The target was a sulfotransferase from a Flavobacteriales bacterium.

Target sequence: MLTLLPVHGLRPNCYLWQARTREMSTTLDRRFIFIVGAARSGTTWLHRMLSMHPAIASLDGVELTVFTRYLAMPVAHFRQEKNDMEAGRWSLGLGAVWKEDRFMDEVGCFLDKVYGTVLETRPNATHILDKHPNYSRHIPLIAELVPNARFIHLIRDGREVVVSALSVNRRVGHSAGEVAQAAREWRDFVSQARDAGRTLDDRYLEVRYEELKDRGVDVLARIFTHCGLEADGELVSRIHAENHISRKQYSSGDMTLNALRSKPGAIWQQRLSLTDHYRIHRWAGNLLMQLGYAGPDWWATSPFDRLAIRFRSFLWRVGRALQGGFQTWKLAEVDPFEPLRAWRRS

Starting minibinder: MKEYTLEELFSFVPIVYHVDFFNEVKELYEKGEGKDKSDREIFILILEKESKEDKELAKKTKNFLEKIFLKLEILLNKFYIKKLKND

Here is the predicted structure of the unmutated complex.
């Protein structure tokens, strides 16, 4: 039974206890695996499959969001404070007092405690697994704070990602804004993760959702080997068989989407209009081509497709001129320009 | 110089493209390229970018009618840019 030093009366000296615990902890010495990728790319599916490896500790169904919700802004604030202090502007915050190494040591202590909780679920694990789509935007921070981290970037055809994102809207149809935003988000998540991955060499692995779906055993074995894990053929086959995509119930209750998935051909071709295809191409077409998912004319398969888009624009301008000028779009009670005004003010 | 509201500026853009134009403005602000510019200057930049893209597509397309509509759109953009710069 620990005897506490009677220094400050009613409560134990948590600093001394925590320092001792950290010095004896080996949690950050474990090998870290981070699954990243745009939302709707199958990252939850991959997370479950990797969690079944006996050497991996992971919290079932939990996304810790440590690097995004708890660390990105504090690290940025500290670094800004230090820059301000060094430039002679003002002396504010911990950046004015601590060296960066000291701050990062305390962040390391925090991470050790967070992932120590994960390791308690499987104390003999050699690896710790965490997953969050938004980690895609923070890979440099994660790689800095967890130097042994490996990143598995799961990439899916962005056109399928857009259809999947739209399926959460159970209404008939979708707005043009939802298509453009989903395409833009896919592009940004994938490109940011790929940009960060270029500097990480063997710590970064790209995996295609389509390959995982079609050749899952081979892909899983590749992932385990990449992470320094045994890729026993029987284990990998069992994990794949128990989690085969045909046996998974998707969170979507869209009966039309599920029926389309049982048919040959890509769902985005059947569910999305010409205008939707044009919007995806406008925001994500270059990345689709870089990844080998699409050619330059994928969205416009006939000469009339491009013309139809141009003709609609021309007719709109003529129609508005005949109505006596341009009127703003009438919306119910929501000002569509307020987010833009807010950004301009910031 | 005339100050334009956002509604007035968007009136120069066909409603079918408002979502894309709104996202172009958003992207400029996210990159930090728009914070030192007025709304009209931002619209001029986007219209100039659209004209450059249309010119490149007009060079590549083999569809004669598409080329005509692209050239018409380029001319309309030039007219709107001149109006925004002179007002």
């Amino acid at each position: 039974m620990l005897t506490l030093l009677p220094v400050h009366g009613l409560r134990p000296n948590c600093y001394l206890w925590q320092a001792r615990t950290r010095e004896m902890s080996t949690t950050l010495d474990r090998r870290f695996i981070f699954i990243v990728g745009a939302a709707r790319s199958g990252t939850t599916w991959l997370h479950r499959m990797l969690s079944m490896h006996p050497a991996i500790a992971s919290l079932d169904g939990v996304e810790l969001t440590v690097f995004t919700r708890y660390l990105a802004m504090p690290v940025a604030h500290f670094r800004q404070e230090k820059n301000d202090m060094e430039a002679g502007r003002w002396s504010l915050g911990l950046g004015a007092v601590w060296k960066e190494d000291r701050f990062m040591d305390e962040v390391g202590c925090f991470l050790d405690k967070v992932y120590g909780t994960v390791l308690e679920t499987r104390p003999n694990a050699t690896h710790i697994l965490d997953k969050h789509p938004n980690y895609s935007r923070h890979i440099p921070l994660i790689a800095e704070l967890v130097p042994n981290a490996r990143f598995i970037h799961l990439i899916r055809d962005g056109r399928e990602v857009v259809v999947s994102a739209l399926s959460v809207n159970r209404r008939v149809g979708h707005s043009a804004g939802e298509v453009a935003q989903a395409a833009r988000e896919w592009r940004d998540f994938v490109s940011q993760a790929r940009d960060a991955g270029r500097t990480l060499d063997d710590r970064y692995l790209e995996v295609r959702y389509e390959e995982l779906k079609d050749r899952g055993v081979d892909v899983l074995a590749r992932i385990f080997t990449h992470c320094g894990l045994e890729a026993d053929g029987e284990l990998v086959s069992r994990i794949h068989a128990e989690n085969h995509i045909s046996r998974k119930q998707y969170s979507s209750g869209d009966m039309t989407l599920n029926a389309l998935r049982s048919k040959p051909g890509a769902i985005w071709q059947q569910r999305l209009s010409l205008t939707d295809h044009y919007r995806i191409h406008r925001w994500a077409g270059n990345l689709l081509m870089q990844l080998g998912y699409a050619g330059p004319d994928w969205w416009a398969t006939s000469p009339f497709d491009r013309l139809a888009i141009r003709f609609r624009s021309f007719l709109w301008r003529v129609g508005r001129a005949l109505q006596g000028g341009f009127q703003t779009w009438k919306l119910a009670e929501v000002d569509p320009f307020e987010p833009l005004r807010a950004w301009r003010r910031s | 110089m005339k100050e334009y509201t956002l509604e007035e500026l968007f009136s120069f853009v066909p409603i079918v493209y408002h979502v894309d134009f709104f996202n172009e403005v958003k992207e400029l602000y996210e990159k930090g390229e728009g914070k030192d510019k007025s709304d009209r200057e931002i619209f001029i930049l986007i219209l100039e970018k659209e004209s450059k893209e249309d010119k490149e597509l007009a060079k590549k397309t083999k569809n004669f009618l598409e080329k005509i509509f692209l050239k018409l759109e380029i001319l309309l953009n030039k007219f709107y840019i001149k109006k925004l710069k002179n007002d």

All structures and binding outcomes described here were predicted by computation, not measured.

In the first step, the E7W, P14A, N23Q and E50K variant was predicted to engage the target less strongly than the starting design did. The binder's Glu7 and Glu50 had formed salt bridges with target Arg341 and Arg282, while its Pro14 and Asn23 lay against target Trp316 and Trp283. The variant could not be placed reliably, so blaming the removal of the acids remained an inference. The starting design stayed the incumbent.

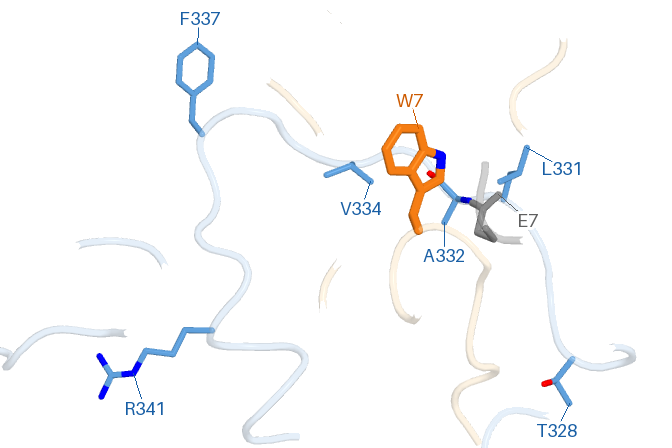
E7W, with the old side chain gray, the new one orange, and target residues, including Phe337 and Arg341, blue. Dashes in these pictures mark polar contacts in a single prediction; the discussion ignores those that don't recur across predictions.

Y17L was flagged for a predicted affinity gain and became the incumbent. Tyr17, early in binder helix 2, had touched target Tyr278, Ile309 and Ser313 and hydrogen-bonded to the Ile309 backbone. Leucine made no lasting contact, but binder Asp20 gained a salt bridge to target Arg282, and binder Phe21 and Phe22 reached target Phe337 and Pro336. Removing the ring may have let the helix settle better.

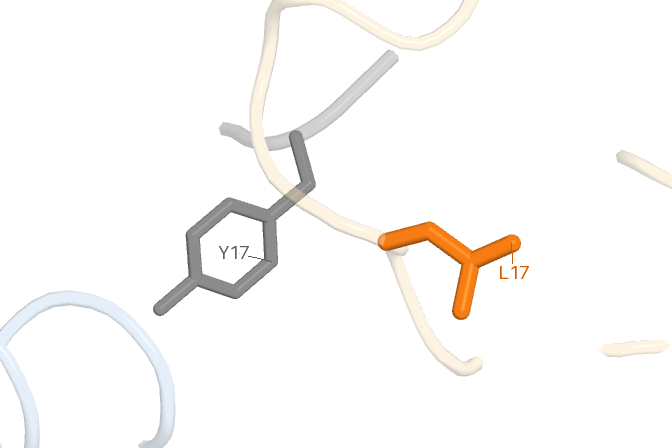
Y17L, with the old binder laid onto the new pose and no target residue near enough to draw.

Modeling suggested that, upon E7R, E27K and E73R, the binder lost much of its affinity. In the incumbent, these glutamates had paired with basic target residues: Glu7 with Lys330, Glu27 with Arg184 and Arg187, and Glu73 with Arg310. No trustworthy pose emerged, but reversing the charges plausibly turned attraction into repulsion.

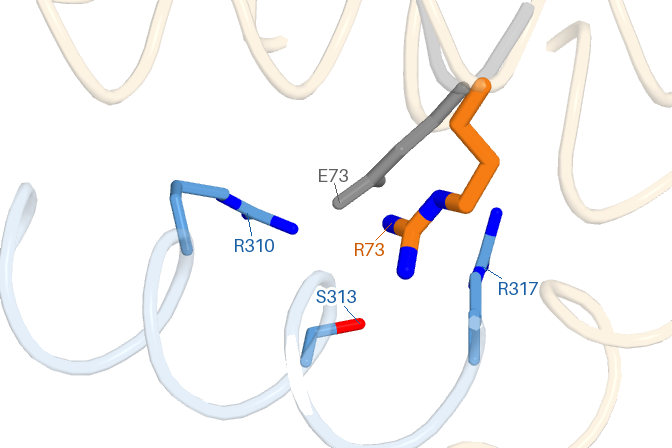
E73R laid onto the earlier pose, near target Arg310, Ser313 and Arg317.

Predicted affinity after L17R, F69V and E73D was reduced. On binder helix 4, Phe69 had covered target Leu307, Arg310 and Phe314, beside the bridge from binder Glu73. Valine and aspartate have less reach, and the new arginine added positive charge near a basic surface. Any of these could have mattered, since the variant's placement was uncertain.

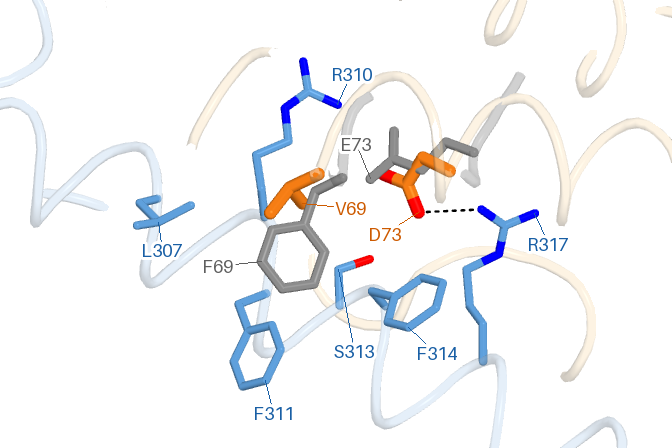
F69V and E73D, with target Leu307, Arg310, Phe314 and Arg317.

With L17D, E73N and L76F swapped in, the design ended up a stronger predicted binder and the new incumbent. Binder Asp17 formed a salt bridge with target Arg279, and binder Phe76 rested on target Phe314 and Arg317, whereas neither leucine had held a contact. Binder Asn73 gave up the bridge to target Arg310. The new charge pair and aromatic packing may together have outweighed that loss.

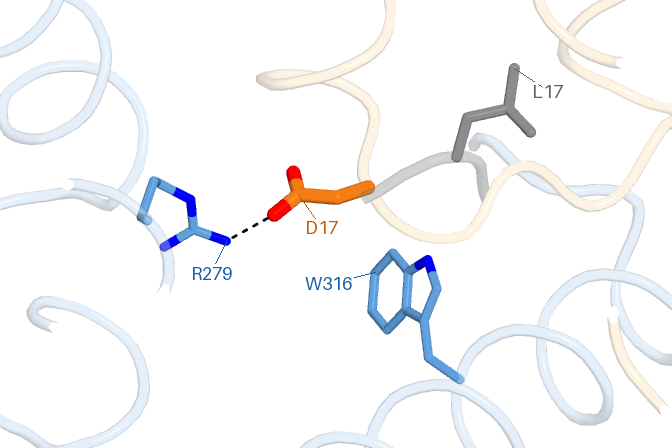
L17D, with the old binder laid onto the new pose, near target Arg279 and Trp316.

The Y29M variant was predicted to engage the target less strongly than the incumbent did. Tyr29, late in binder helix 2, had lain against target Trp343 and Arg344 and hydrogen-bonded to the arginine. Methionine touched target Pro339, Leu340 and Trp343 but left Arg344. Its hydrophobic contacts apparently did not replace what the ring and hydroxyl had offered.

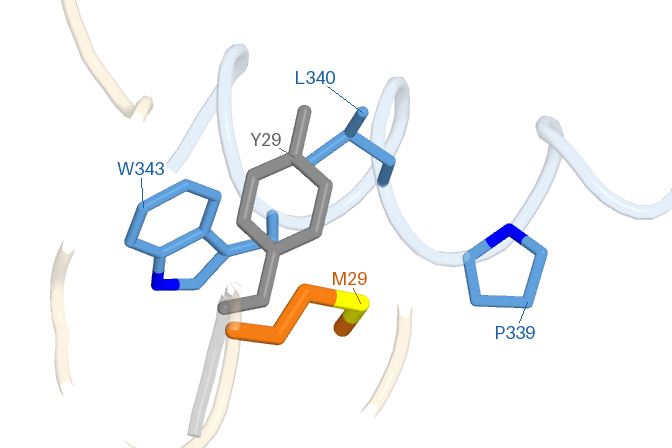
Y29M, with the old binder laid onto the new pose, near target Pro339, Leu340 and Trp343.

The step combining F10Y, S11E, Y29D and F69Q was flagged for a large predicted affinity loss. Binder Tyr10 lacked the earlier backbone hydrogen bond to target Arg320, and binder Glu11 only grazed target Phe326. Binder Asp29 lost target Arg344, while binder Gln69 lost target Phe311 and Phe314 despite bonding to the Arg310 backbone. Trading rings for polar groups probably cost packing, though no substitution was tested alone.

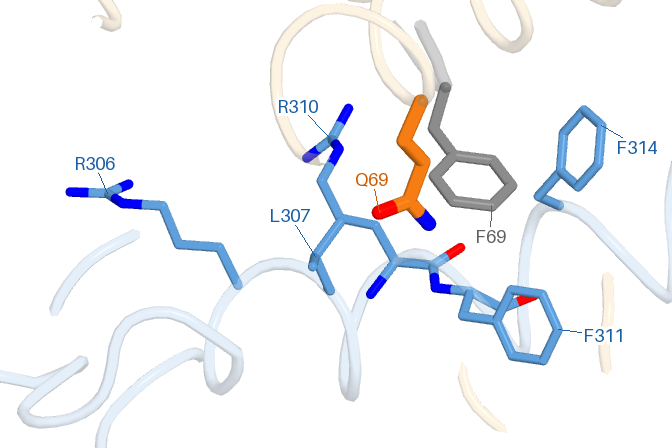
F69Q, with target Leu307, Arg310, Phe311 and Phe314.

Modeling suggested that, upon V16I, V19S, F69I and N73I, the binder lost affinity. Binder residues 15 and 16 both lost backbone hydrogen bonds to target Trp316, and binder Ser19 no longer reached target Ala176. On helix 4, Ile69 let go of target Leu307 and Phe314. Binder Ile73 picked up target Phe314 and Arg317, seemingly too little to compensate.

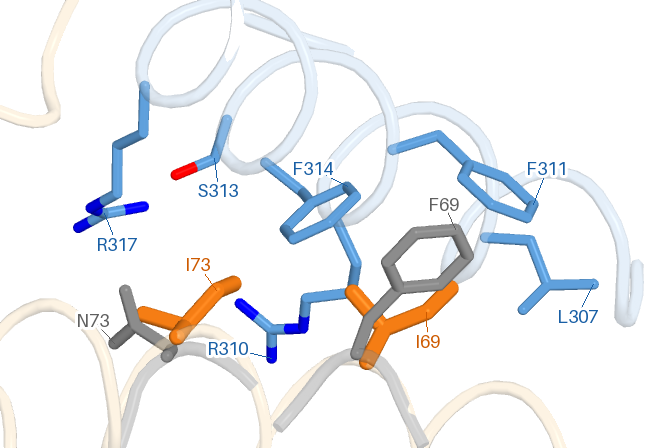
F69I and N73I, with target Arg310, Phe311, Phe314 and Arg317.

Swapping in E7Q, F10Q, F22Y and L57T gave a much stronger predicted binder, which became the incumbent. On binder helix 1, Gln7 exchanged the salt bridge to target Arg341 for a hydrogen bond to the Ala332 backbone and packing against Asp335 and Pro336. A neutral amide may suit this acidic stretch of target loop better than glutamate. Binder Gln10 kept target Phe337, binder Tyr22 added target Leu340, and binder Thr57 stayed peripheral. The credit belonged to the set.

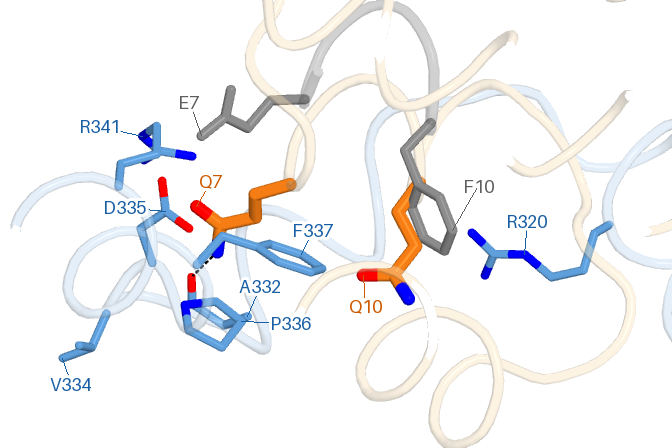
E7Q and F10Q, with target Ala332, Asp335, Pro336, Phe337 and Arg341.

Computed affinity after D20P was sharply reduced. Binder Asp20 had bridged target Arg279 and Arg282 and hydrogen-bonded to Trp283, whereas proline touched only target Gly177. The binder shifted, and its Gln7 lost the target loop. Proline both removes the charge and tends to distort a helix, so either effect could have contributed.

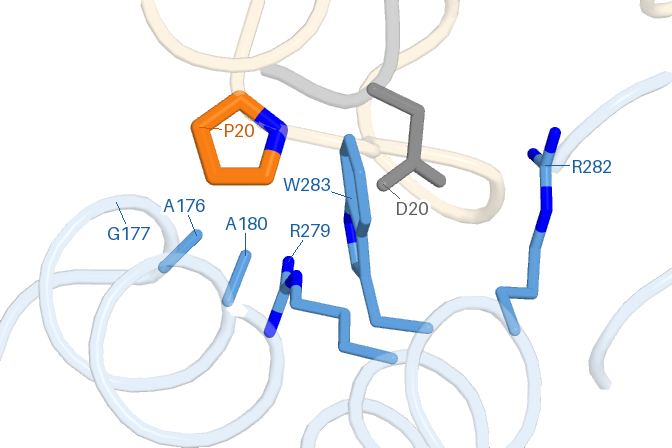
D20P, with target Gly177, Arg279, Arg282 and Trp283.

The L6R, F21Y and E24M variant was predicted to engage the target far less strongly than the incumbent did. Binder Leu6 and Phe21 had both pressed on target Phe337, and neither replacement held a contact. Binder Met24 stayed on target Trp283 but could not bridge Arg282. The pose moved, plausibly because a hydrophobic anchor and a charge pair went together.

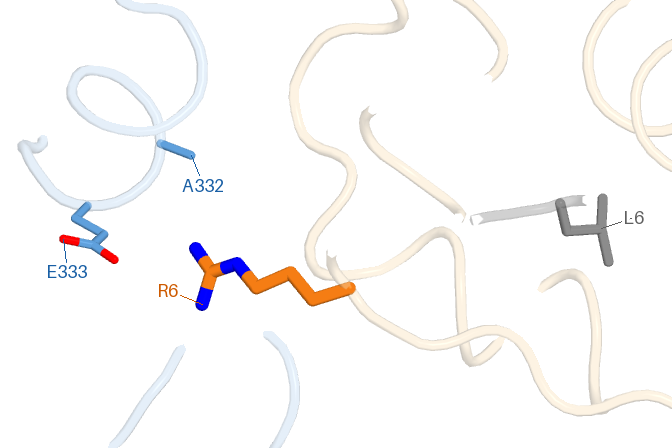
L6R, with the old binder laid onto the new pose, near target Ala332 and Glu333.

F12Y, I42T and E66R together were flagged for a large predicted drop in affinity. Binder Phe12 had rested on target Phe326 and Trp329, binder Ile42 had only brushed target Arg344, and binder Glu66 had bridged target Arg306 and Arg310. Placing an arginine between arginines was the likeliest problem, although no dependable pose was available to support this.

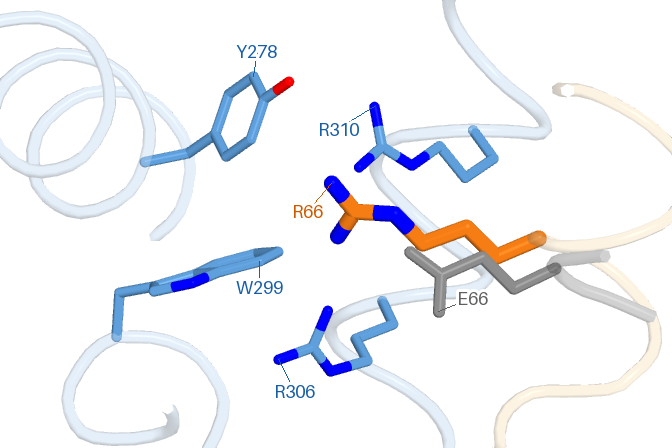
E66R laid onto the earlier pose, near target Arg306 and Arg310.

Modeling suggested that, upon F12M, N23F, I46W and F69L, the binder gained affinity, and this variant became the incumbent. Binder Phe23 kept asparagine's contacts with target Arg184 and Trp283 and extended across Gly177, Ala180 and Gln181, where the small glycine and alanine may leave room for a ring. Binder Met12 met target Arg320, Phe326 and Thr328, binder Leu69 retained target Phe311 and Phe314, and binder Trp46 made no persistent contact. The broader packing offered a plausible, but unisolated, explanation.

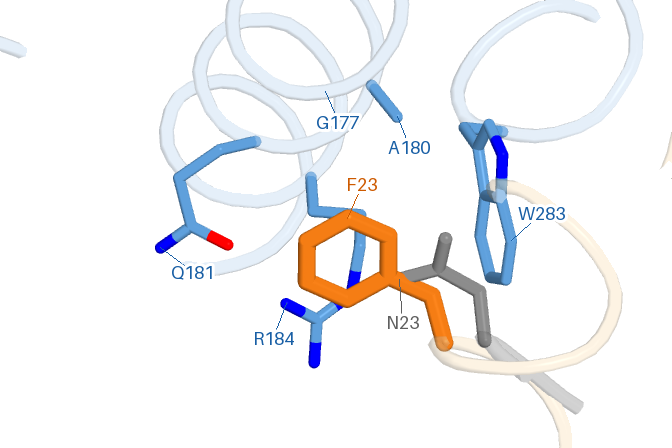
N23F, with target Gly177, Ala180, Gln181, Arg184 and Trp283.

Predicted affinity after Y4D, D17E, N73A and K83I was reduced. Binder positions 4 and 83 both lost target Phe326, and binder Ala73 lacked asparagine's hydrogen bond to target Arg317. Binder Asp17 had by then paired with target Arg282, but the longer glutamate paired with Arg312 in a shifted pose. Keeping the charge had not kept the partner.

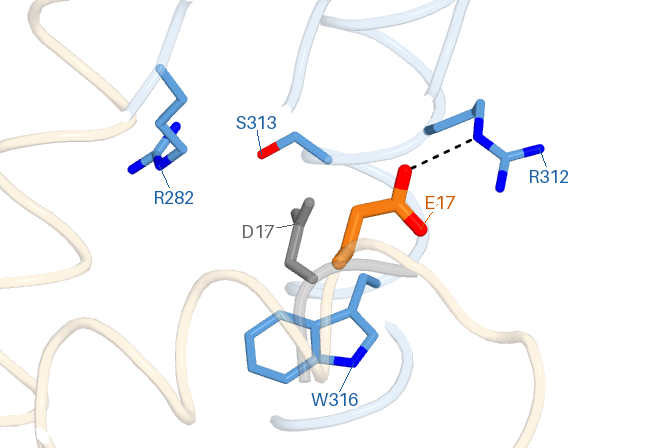
D17E, with target Arg282, Arg312, Ser313 and Trp316.

The best design overall came from the thirteenth step and was predicted to bind far better than the start, with a confidently modelled interface. It carried E7Q, F10Q, F12M, Y17D (by way of leucine), F22Y, N23F, I46W, L57T, F69L, E73N and L76F.

Final sequence: MKEYTLQELQSMVPIVDHVDFYFEVKELYEKGEGKDKSDREIFILWLEKESKEDKETAKKTKNFLEKILLKLNILFNKFYIKKLKND

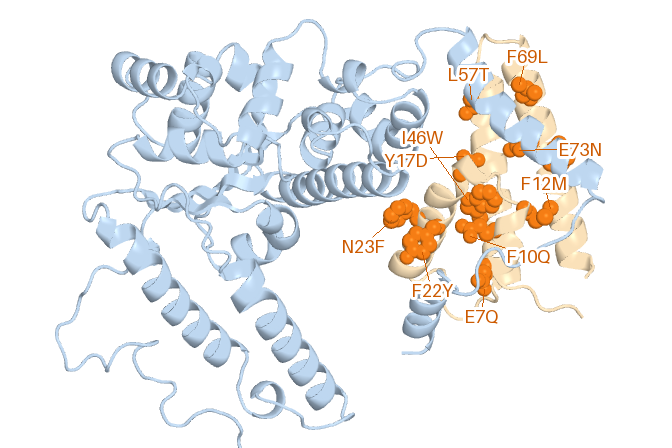
The final complex, with the target pale blue, the binder pale orange, and side chains that differ from the start as orange spheres.

The predictions favored a binder that met this arginine-rich surface with acids. On binder helix 2, Asp17, Asp20 and Glu24 served target Arg279 and Arg282, and Glu27 served target Arg184 and Arg187. On helix 4, Glu66 served target Arg306 and Arg310.

They also favored hydrophobic packing around those charges: binder Leu6, Phe21 and Tyr22 on target Phe337, binder Phe23 beside target Trp283, and leucine or phenylalanine at binder position 69 against target Phe311 and Phe314. At the edges, they preferred glutamine at binder position 7 for the target's loop backbone, and aromatic rings at positions 29 and 76 for target Arg344 and Arg317.

They disfavored turning the binder's interface acids into bases, proline at position 20, tyrosine at 17, loss of the tyrosine at 29, and polar or beta-branched side chains at 69. Only Y17L, Y29M and D20P were tested alone, so the other preferences rested on grouped substitutions and modelled contacts.